# Nanobody variants against a Tomitella thiamine-binding protein

The target was a thiamine-binding protein from Tomitella, possibly a single domain of it. The site lay across two helices and the adjoining loops and strand, and it combined small hydrophobic residues, an acidic patch and an arginine.

Target sequence: MLFAFSVAPTVSAAEDGSVSEAVAAAIQVVRASGIPHRTDSMFTTLEGEWDECMAVVKRACEVVGEHSPRVSLVLKADLRPGRTGELDGKVERVERLLG

Starting nanobody (VHH, 124 residues): QVQLVESGGGLVQAGGSLRLSCAASGFTVDDYAMAWFRRAPGKEREFVAAIRPVNDLTFYTDSVKGRFTISRDHAKNTVSLQMNSLRPEDTAVYYCAAKELTVTGRTEERFAYWGQGTRVTVSA

Predicted complex (target, then binder):
């Protein structure tokens, strides 16, 4: 299963440093989990089973909430069972086709 | 030479408490996802609880939520299962297990390392 998510503090007057600290804290939750992942400019994508991946997403939201009273979460999941190695394989296949 | 050794099993009356301990050697519990499974007489081994080391993410099967607590002790390199409000249906052999952090899922085939088990009997 793939879980692509983005977590941000939802404050209109937030300083860049405060937002950066909140996002960095969320990324550290993901890294420290040991779960296979990839972070790009917009999303962090986890590959794994529902319970463990969703627990990481929840904790990422909680740590951002320590820096802001409101938290914005965008999450997309691909729940196709039995698929592995999808973190890199989808991007590599598309780039080869676009050549 | 990874080894997991469970202890703390025994006979207890319903409503009582027990604390199971799992001593690990050959690796650090902080580098693995640790879990407890149990096998009741005539049944397959089932997931009970798990803990991942960073942020102490814990997971429980529904029948034990609020009664059992999994924890780890870095200094002693152990994982524990505090079992409160025990019921006769909790009677089983309890096994400590470990999997690498990159592995997800709670089914027994996901776990590479296993202890020999410790027997828990809960009398009515």
């Amino acid at each position: 299963m793939l879980f692509a998510f983005s977590v941000a503090p939802t404050v209109s007057a937030a300083e860049d440093g405060s937002v950066s600290e909140a996002v960095a804290a969320a990324i550290q939750v993901v890294r420290a989990s040991g779960i296979p992942h990839r972070t790009d400019s917009m999303f962090t994508t986890l590959e794994g089973e529902w319970d463990e991946c969703m627990a990481v997403v929840k904790r990422a939201c909680e740590v951002v909430g320590e820096h802001s009273p409101r938290v914005s979460l965008v999450l997309k999941a691909d729940l196709r069972p039995g698929r592995t190695g999808e973190l890199d394989g989808k991007v590599e296949r598309v780039e080869r086709l676009l050549g | 030479q990874v080894q997991l050794v469970e202890s703390g099993g025994g006979l207890v009356q319903a409503g009582g408490s027990l604390r199971l301990s799992c001593a690990a050697s050959g690796f650090t519990v902080d580098d693995y996802a640790m879990a407890w499974f149990r096998r009741a007489p005539g049944k397959e081994r089932e997931f009970v609880a798990a803990i991942r080391p960073v942020n102490d993410l814990t997971f429980y099967t529904d029948s034990v939520k609020g009664r059992f607590t999994i924890s780890r002790d870095h200094a002693k390199n152990t994982v524990s299962l505090q079992m409160n409000s025990l019921r006769p249906e909790d009677t089983a052999v309890y096994y400590c297990a470990a999997k690498e952090l990159t592995v997800t899922g709670r089914t027994e085939e996901r776990f590479a390392y296993w202890g020999q088990g410790t027997r828990v009997t809960v009398s009515a």

All structures and outcomes here were computed rather than measured, and real binding may differ. Numbering is sequential along each chain and follows no antibody scheme.

In the starting design, the binder's CDR2 reached from target A32 and S33 to the helix carrying D51, E52, A55 and R59. CDR3 met target G34, I35, G48 and the acidic patch of E49, D51 and E52. Each step edited the incumbent, meaning the best design so far, and was compared with it.

Step 1. The short version for R106F/R110S: likely far worse binding. Binder R106 had formed a salt bridge with target D51, and binder R110 another with target E49. Neither replacement carried a charge, and the variant could not be placed reliably on the target. Lost attraction to the acidic patch was a plausible cause, but this step could not apportion it between the edits. Neither was kept.

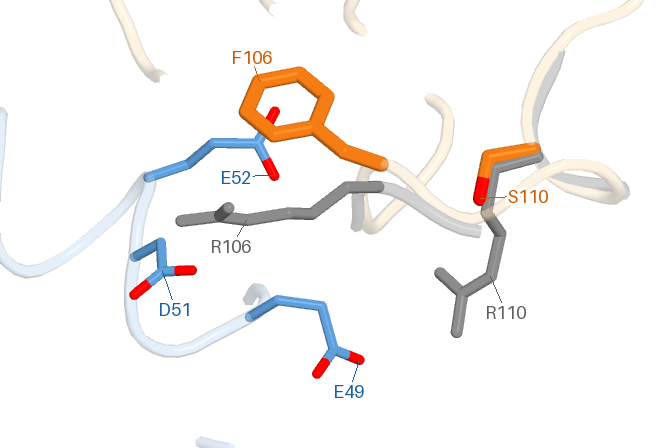
R106F/R110S near target E49, D51 and E52, with old side chains in gray, new ones in orange and target residues in blue. Dashes in these pictures mark polar contacts in a single prediction; the text goes by what most predictions agree on, which may be fewer bonds.

Step 2. In the prediction, L57T appeared to compromise binding severely. Binder L57, in CDR2, had rested against target R59, whereas the threonine variant had no dependable pose. Threonine is shorter and more polar than leucine, so it probably covered less of the target helix. The starting design stayed the incumbent.

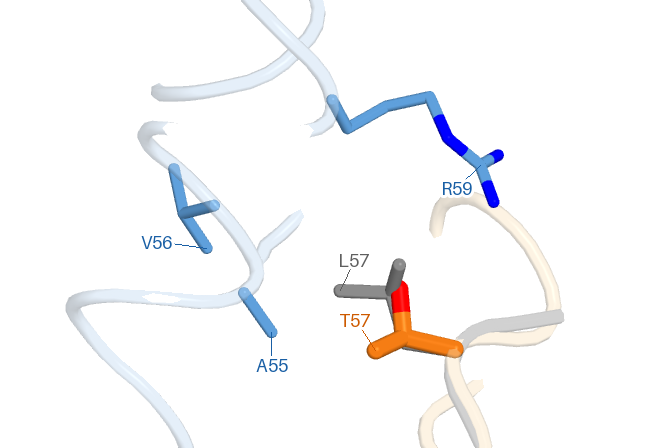
L57T beside target A55, V56 and R59.

Step 3. Per the model, binding after R52F/T104S moved far downward relative to the incumbent. Binder R52, in CDR2, had hydrogen-bonded to the backbone of target S33 and paired with target E52. Binder T104, in CDR3, had nestled among target I35, G48, E49 and E52 while hydrogen-bonding to the E49 backbone. No convincing complex remained. Phenylalanine cannot make arginine's polar bonds and serine lacks threonine's methyl group, so either edit could have been responsible.

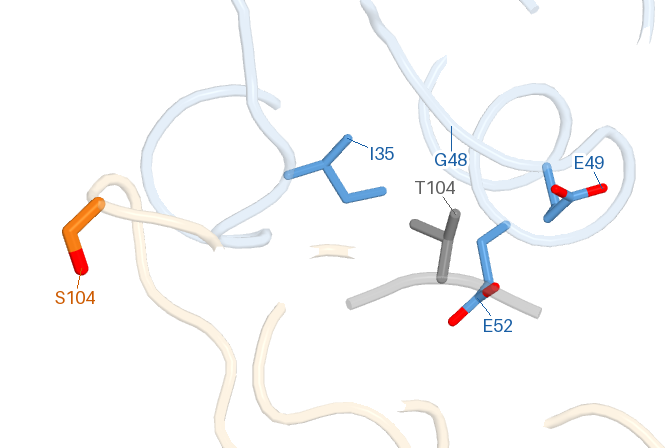
T104S among target I35, G48, E49 and E52.

Step 4. My guess from the prediction was that N55Q strengthened binding. Binder N55, in CDR2, had simply leaned on target R59, while Q55 formed a hydrogen bond with it. Glutamine carries the same amide one carbon farther out, and that reach probably let it meet the arginine at a better angle. The N55Q variant became the incumbent.

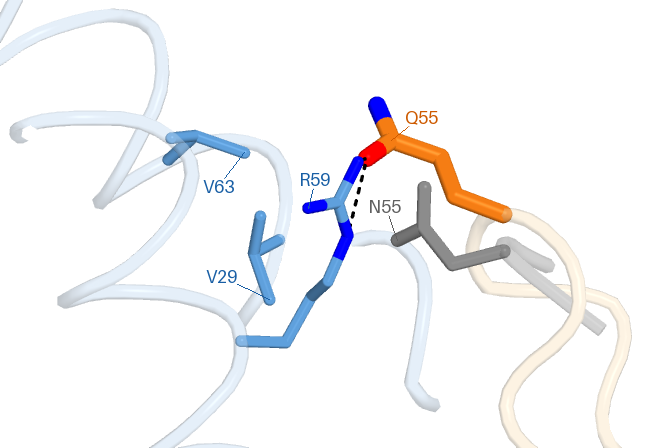
N55Q with target V29, R59 and V63.

Step 5. Carrying T104N, the nanobody was probably a much weaker binder than the incumbent. The threonine's fit against target I35, G48, E49 and E52, with its bond to the E49 backbone, gave way to an uncertain pose. Asparagine can also form hydrogen bonds, but like the serine in step 3 it lacks the compact branch of methyl and hydroxyl that seemed to suit this spot. The edit was dropped.

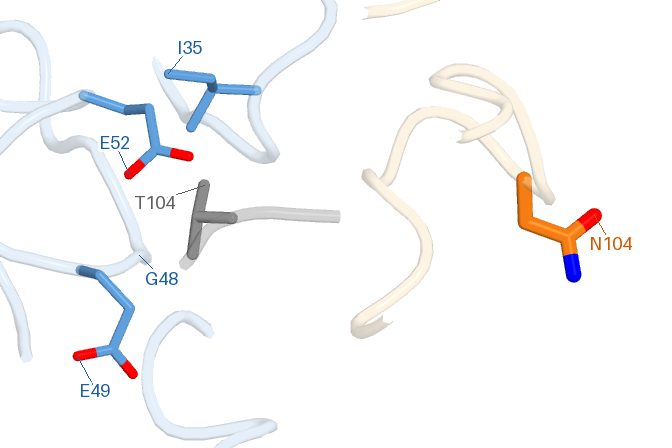
T104N among target I35, G48, E49 and E52.

Step 6. For mutant P53Y, predicted target binding was greatly diminished. Binder P53, in CDR2, had only grazed target A32, so its contact did little to explain why the variant found no settled position. Proline may have held the loop in shape for its neighbours, or tyrosine may have been too large for the space. Proline was retained.

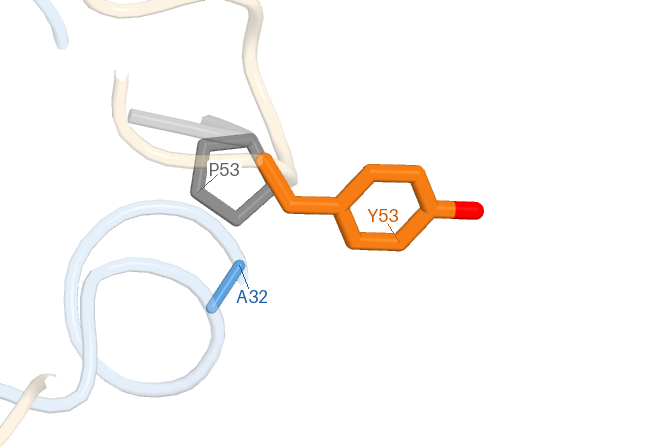
P53Y next to target A32.

Step 7. The short version for L101I: likely much worse binding. Binder L101, in CDR3, had lain against target G34, and with isoleucine the complex was no longer well defined. The two side chains match in size and are both hydrophobic, so the contacts offered no clear explanation. Branching nearer the backbone might have disturbed the loop. The incumbent stood.

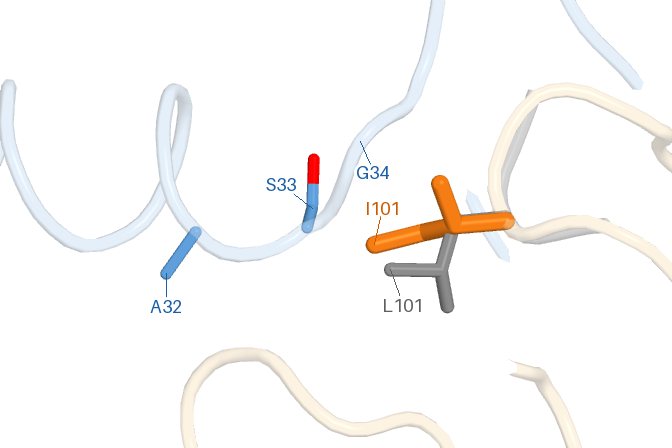
L101I beside target A32, S33 and G34.

Step 8. As computed, V54F/K99R appeared to compromise binding heavily. In the incumbent, binder V54 in CDR2 had touched target A32 and S33, and binder K99 in CDR3 had made a salt bridge with target E52. The variant could not be positioned with confidence. Both edits added bulk and K99R kept the charge, which suggested a problem of fit, although neither was tried alone. Both were discarded.

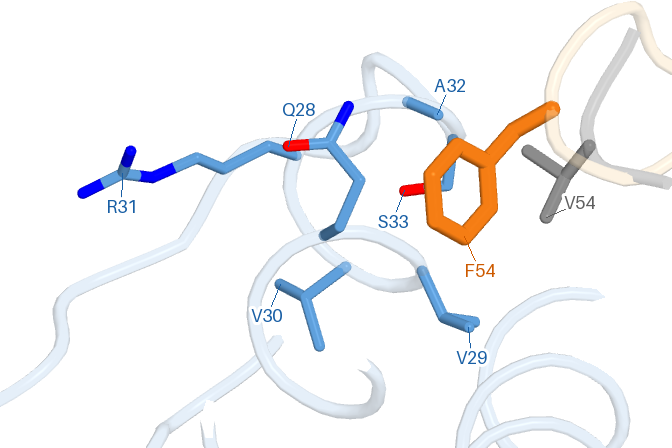
V54F along the target stretch from Q28 to S33.

Step 9. Per the model, binding after L57F/T102S moved upward relative to the incumbent. Binder L57 had by then been resting on target A55, and F57 spread across A55, V56 and R59. In CDR3, binder S102 touched target P36 just as T102 had. Elsewhere, binder Q55 gained contact with target V29, binder V54 left target A32, and binder R52 lost its salt bridge to target E52. Broader coverage of the helix by the aromatic ring was a plausible reason for the gain, but the edits were not separated. Both were carried forward with N55Q.

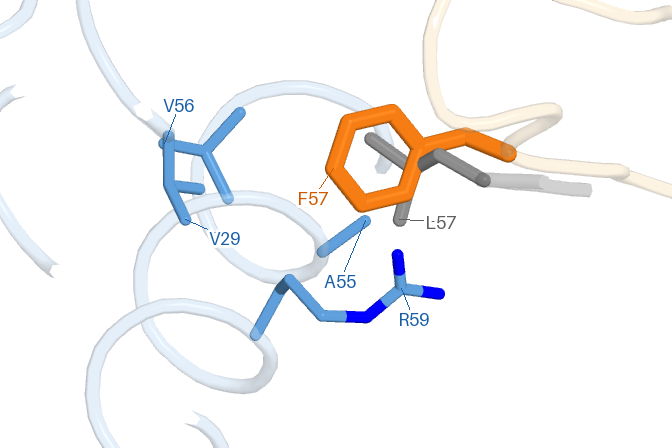
L57F with target V29, A55, V56 and R59.

Step 10. My reading of the model was that R52Y weakened binding sharply. Even without its salt bridge, binder R52 had still bonded to the backbone of target S33 and lain against target E52. The tyrosine variant gave no trustworthy pose, perhaps because a rigid, neutral ring could not reproduce arginine's reach and hydrogen bonding. Arginine stayed.

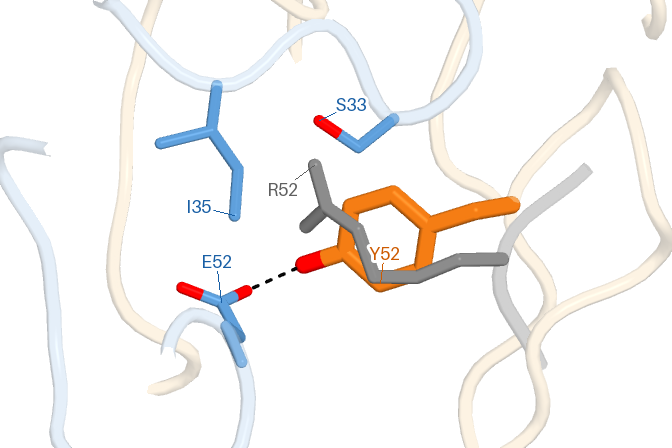
R52Y near target S33, I35 and E52.

Step 11. Carrying Q55V/R110M, the nanobody was probably a weaker binder than the incumbent. Binder Q55 had touched target V29, whereas V55 sat against target R59. Binder R110 had paired with target E49, whereas M110 made no consistent contact. The salt bridge from binder R52 to target E52 returned, but apparently did not compensate. The cost could have come from the lost charge, the lost glutamine or both, and neither edit was kept.

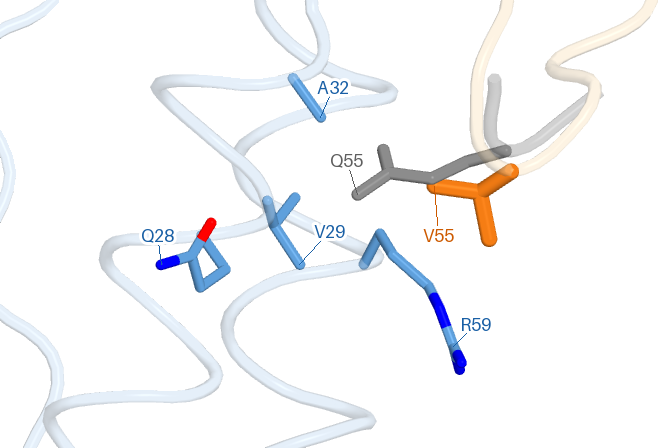
Q55V with target Q28, V29, A32 and R59.

Step 12. For mutant F59N, expected target binding was greatly diminished. Binder F59, in CDR2, had covered target D51, E52 and A55, and the asparagine variant had no reliable placement. A ring can lie over alanine and the carbon stems of acidic side chains, and a small polar amide probably left that surface bare. The incumbent was unchanged.

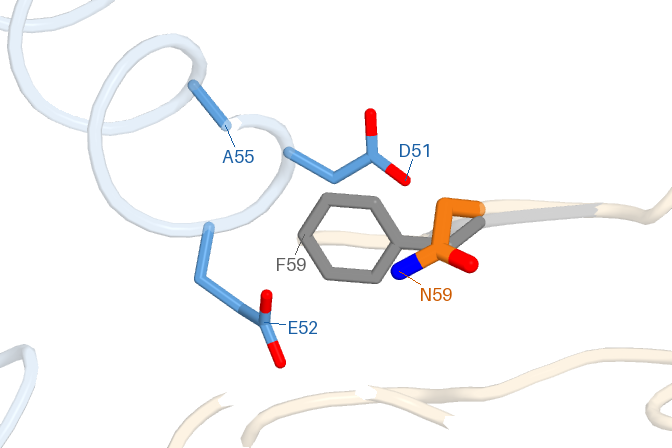
F59N beside target D51, E52 and A55.

Step 13. The short version for G105H: likely far worse binding. Binder G105, in CDR3, had hydrogen-bonded through its backbone to target E52. With histidine, the arrangement of the complex became doubtful. Glycine permits close approaches and turns that other residues resist, so the ring may have crowded the target or bent the loop. The edit was set aside.

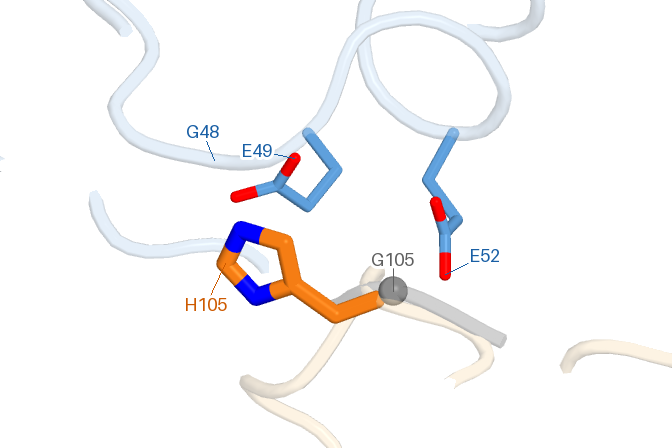
G105H near target G48, E49 and E52.

Step 14. In the prediction, F57P/L101E appeared to compromise binding badly. Binder F57 had spanned target A55, V56 and R59, and binder L101 had met target G34, but the variant settled nowhere convincingly. Proline removed the aromatic surface and constrained the backbone, while glutamate brought negative charge toward an already acidic site. Either might have sufficed, and both were dropped.

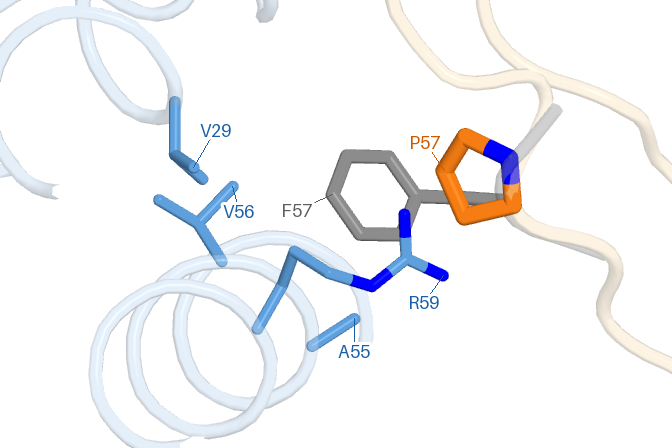
F57P with target V29, A55, V56 and R59.

Step 15. Per the model, binding after G105S moved steeply downward from the incumbent. The backbone bond from binder G105 to target E52 was again replaced by an uncertain pose. Because little serine fared as poorly as histidine, the position seemed to need either glycine's backbone freedom or the absence of any side chain. Glycine was kept.

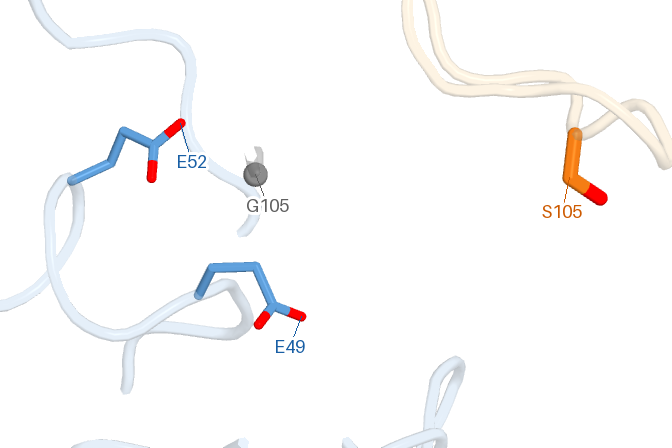
G105S next to target E49 and E52.

Step 16. My guess from the prediction was that R52Q weakened binding greatly. Binder R52 had linked the backbone of target S33 with target E52, and no clear binding mode emerged without it. Glutamine can donate hydrogen bonds but is shorter and uncharged, which suggested that polarity alone was insufficient. The incumbent held.

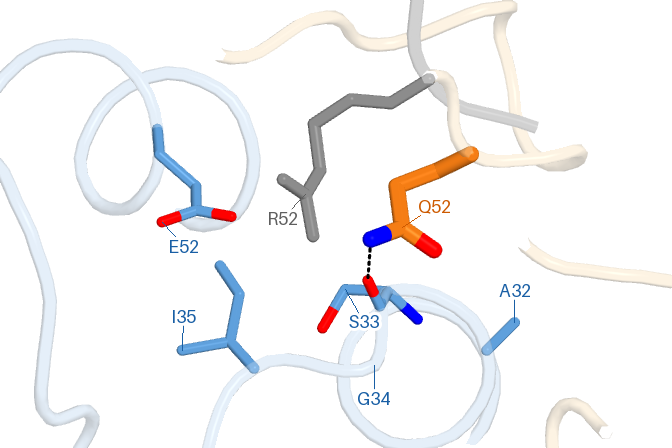
R52Q with target A32, S33, G34, I35 and E52.

Step 17. Carrying R52K, the nanobody was probably a far weaker binder than the incumbent. Lysine preserved the positive charge, yet arginine's contacts with target S33 and E52 gave way to another poorly defined complex. Together with the tyrosine and glutamine results, this pointed to arginine's length and its flat guanidinium group, which can donate hydrogen bonds in several directions. The edit was not kept.

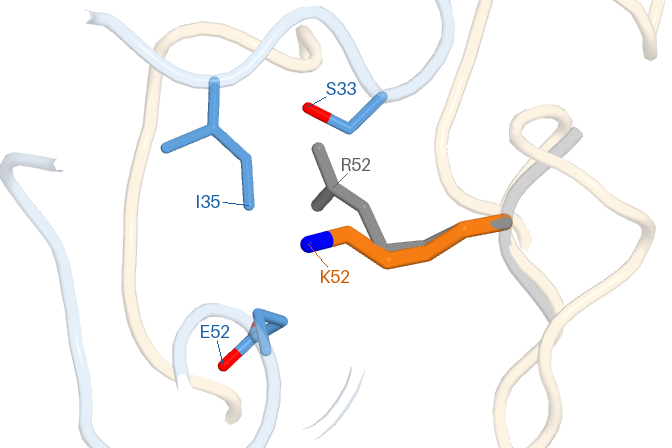
R52K near target S33, I35 and E52.

Step 18. For mutant R106F, predicted target binding was enhanced. Binder R106 gave up its salt bridge with target D51, and F106 lay against target E52 instead. Binder R52 also regained its salt bridge with target E52 and came into contact with target I35, so the ring may have sheltered or steadied that charge pair. The result cast suspicion on R110S in step 1, although the rest of the binder had changed since then. This variant became the incumbent.

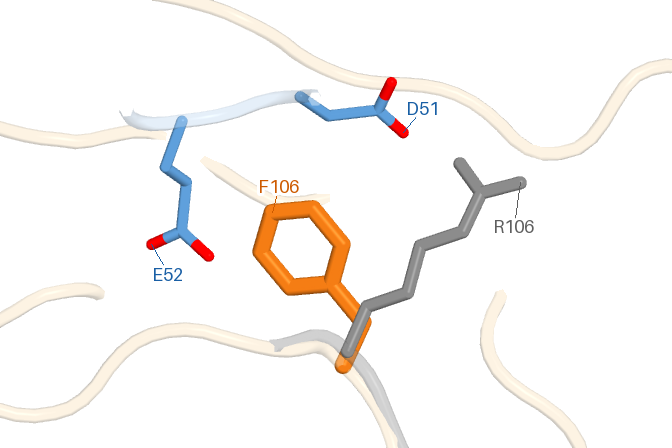
R106F beside target D51 and E52.

The best design overall carried N55Q/L57F/T102S/R106F. It was predicted to bind far better than the start, and its interface was modelled with confidence.

Final sequence: QVQLVESGGGLVQAGGSLRLSCAASGFTVDDYAMAWFRRAPGKEREFVAAIRPVQDFTFYTDSVKGRFTISRDHAKNTVSLQMNSLRPEDTAVYYCAAKELSVTGFTEERFAYWGQGTRVTVSA

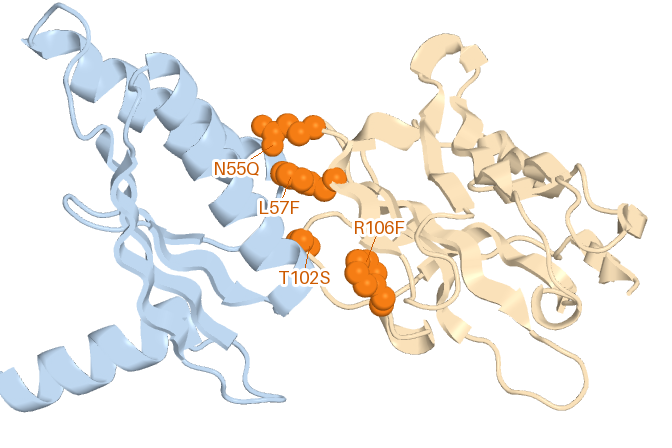
The whole final complex, with the target in pale blue, the binder in pale orange and the side chains that differ from the start as orange spheres.

The predictions favored a binder that surrounded target E52 with charge, hydrogen bonding and aromatic surface. Binder R52 and K99 supplied salt bridges, G105 a backbone hydrogen bond, and F59 and F106 their rings. Binder R52 and T104 also anchored the loops to the target backbone at S33 and E49, respectively, while binder R110 paired with the E49 side chain. Toward target V29, A55, V56 and R59, the preferred binder residues were a long amide at 55 and an aromatic ring at 57, the latter tested only alongside S102. Not every acid needed a partner, since the salt bridge to target D51 was dispensable in the final design.

The predictions argued against replacing binder R52, even with lysine, adding a side chain at G105, or reshaping T104. They also disfavored small polar residues at binder positions 57 and 59, tyrosine in place of P53, and isoleucine in place of L101. Changes to binder V54, K99 and R110 fared poorly too, but only in paired edits, so the case for keeping each was less certain.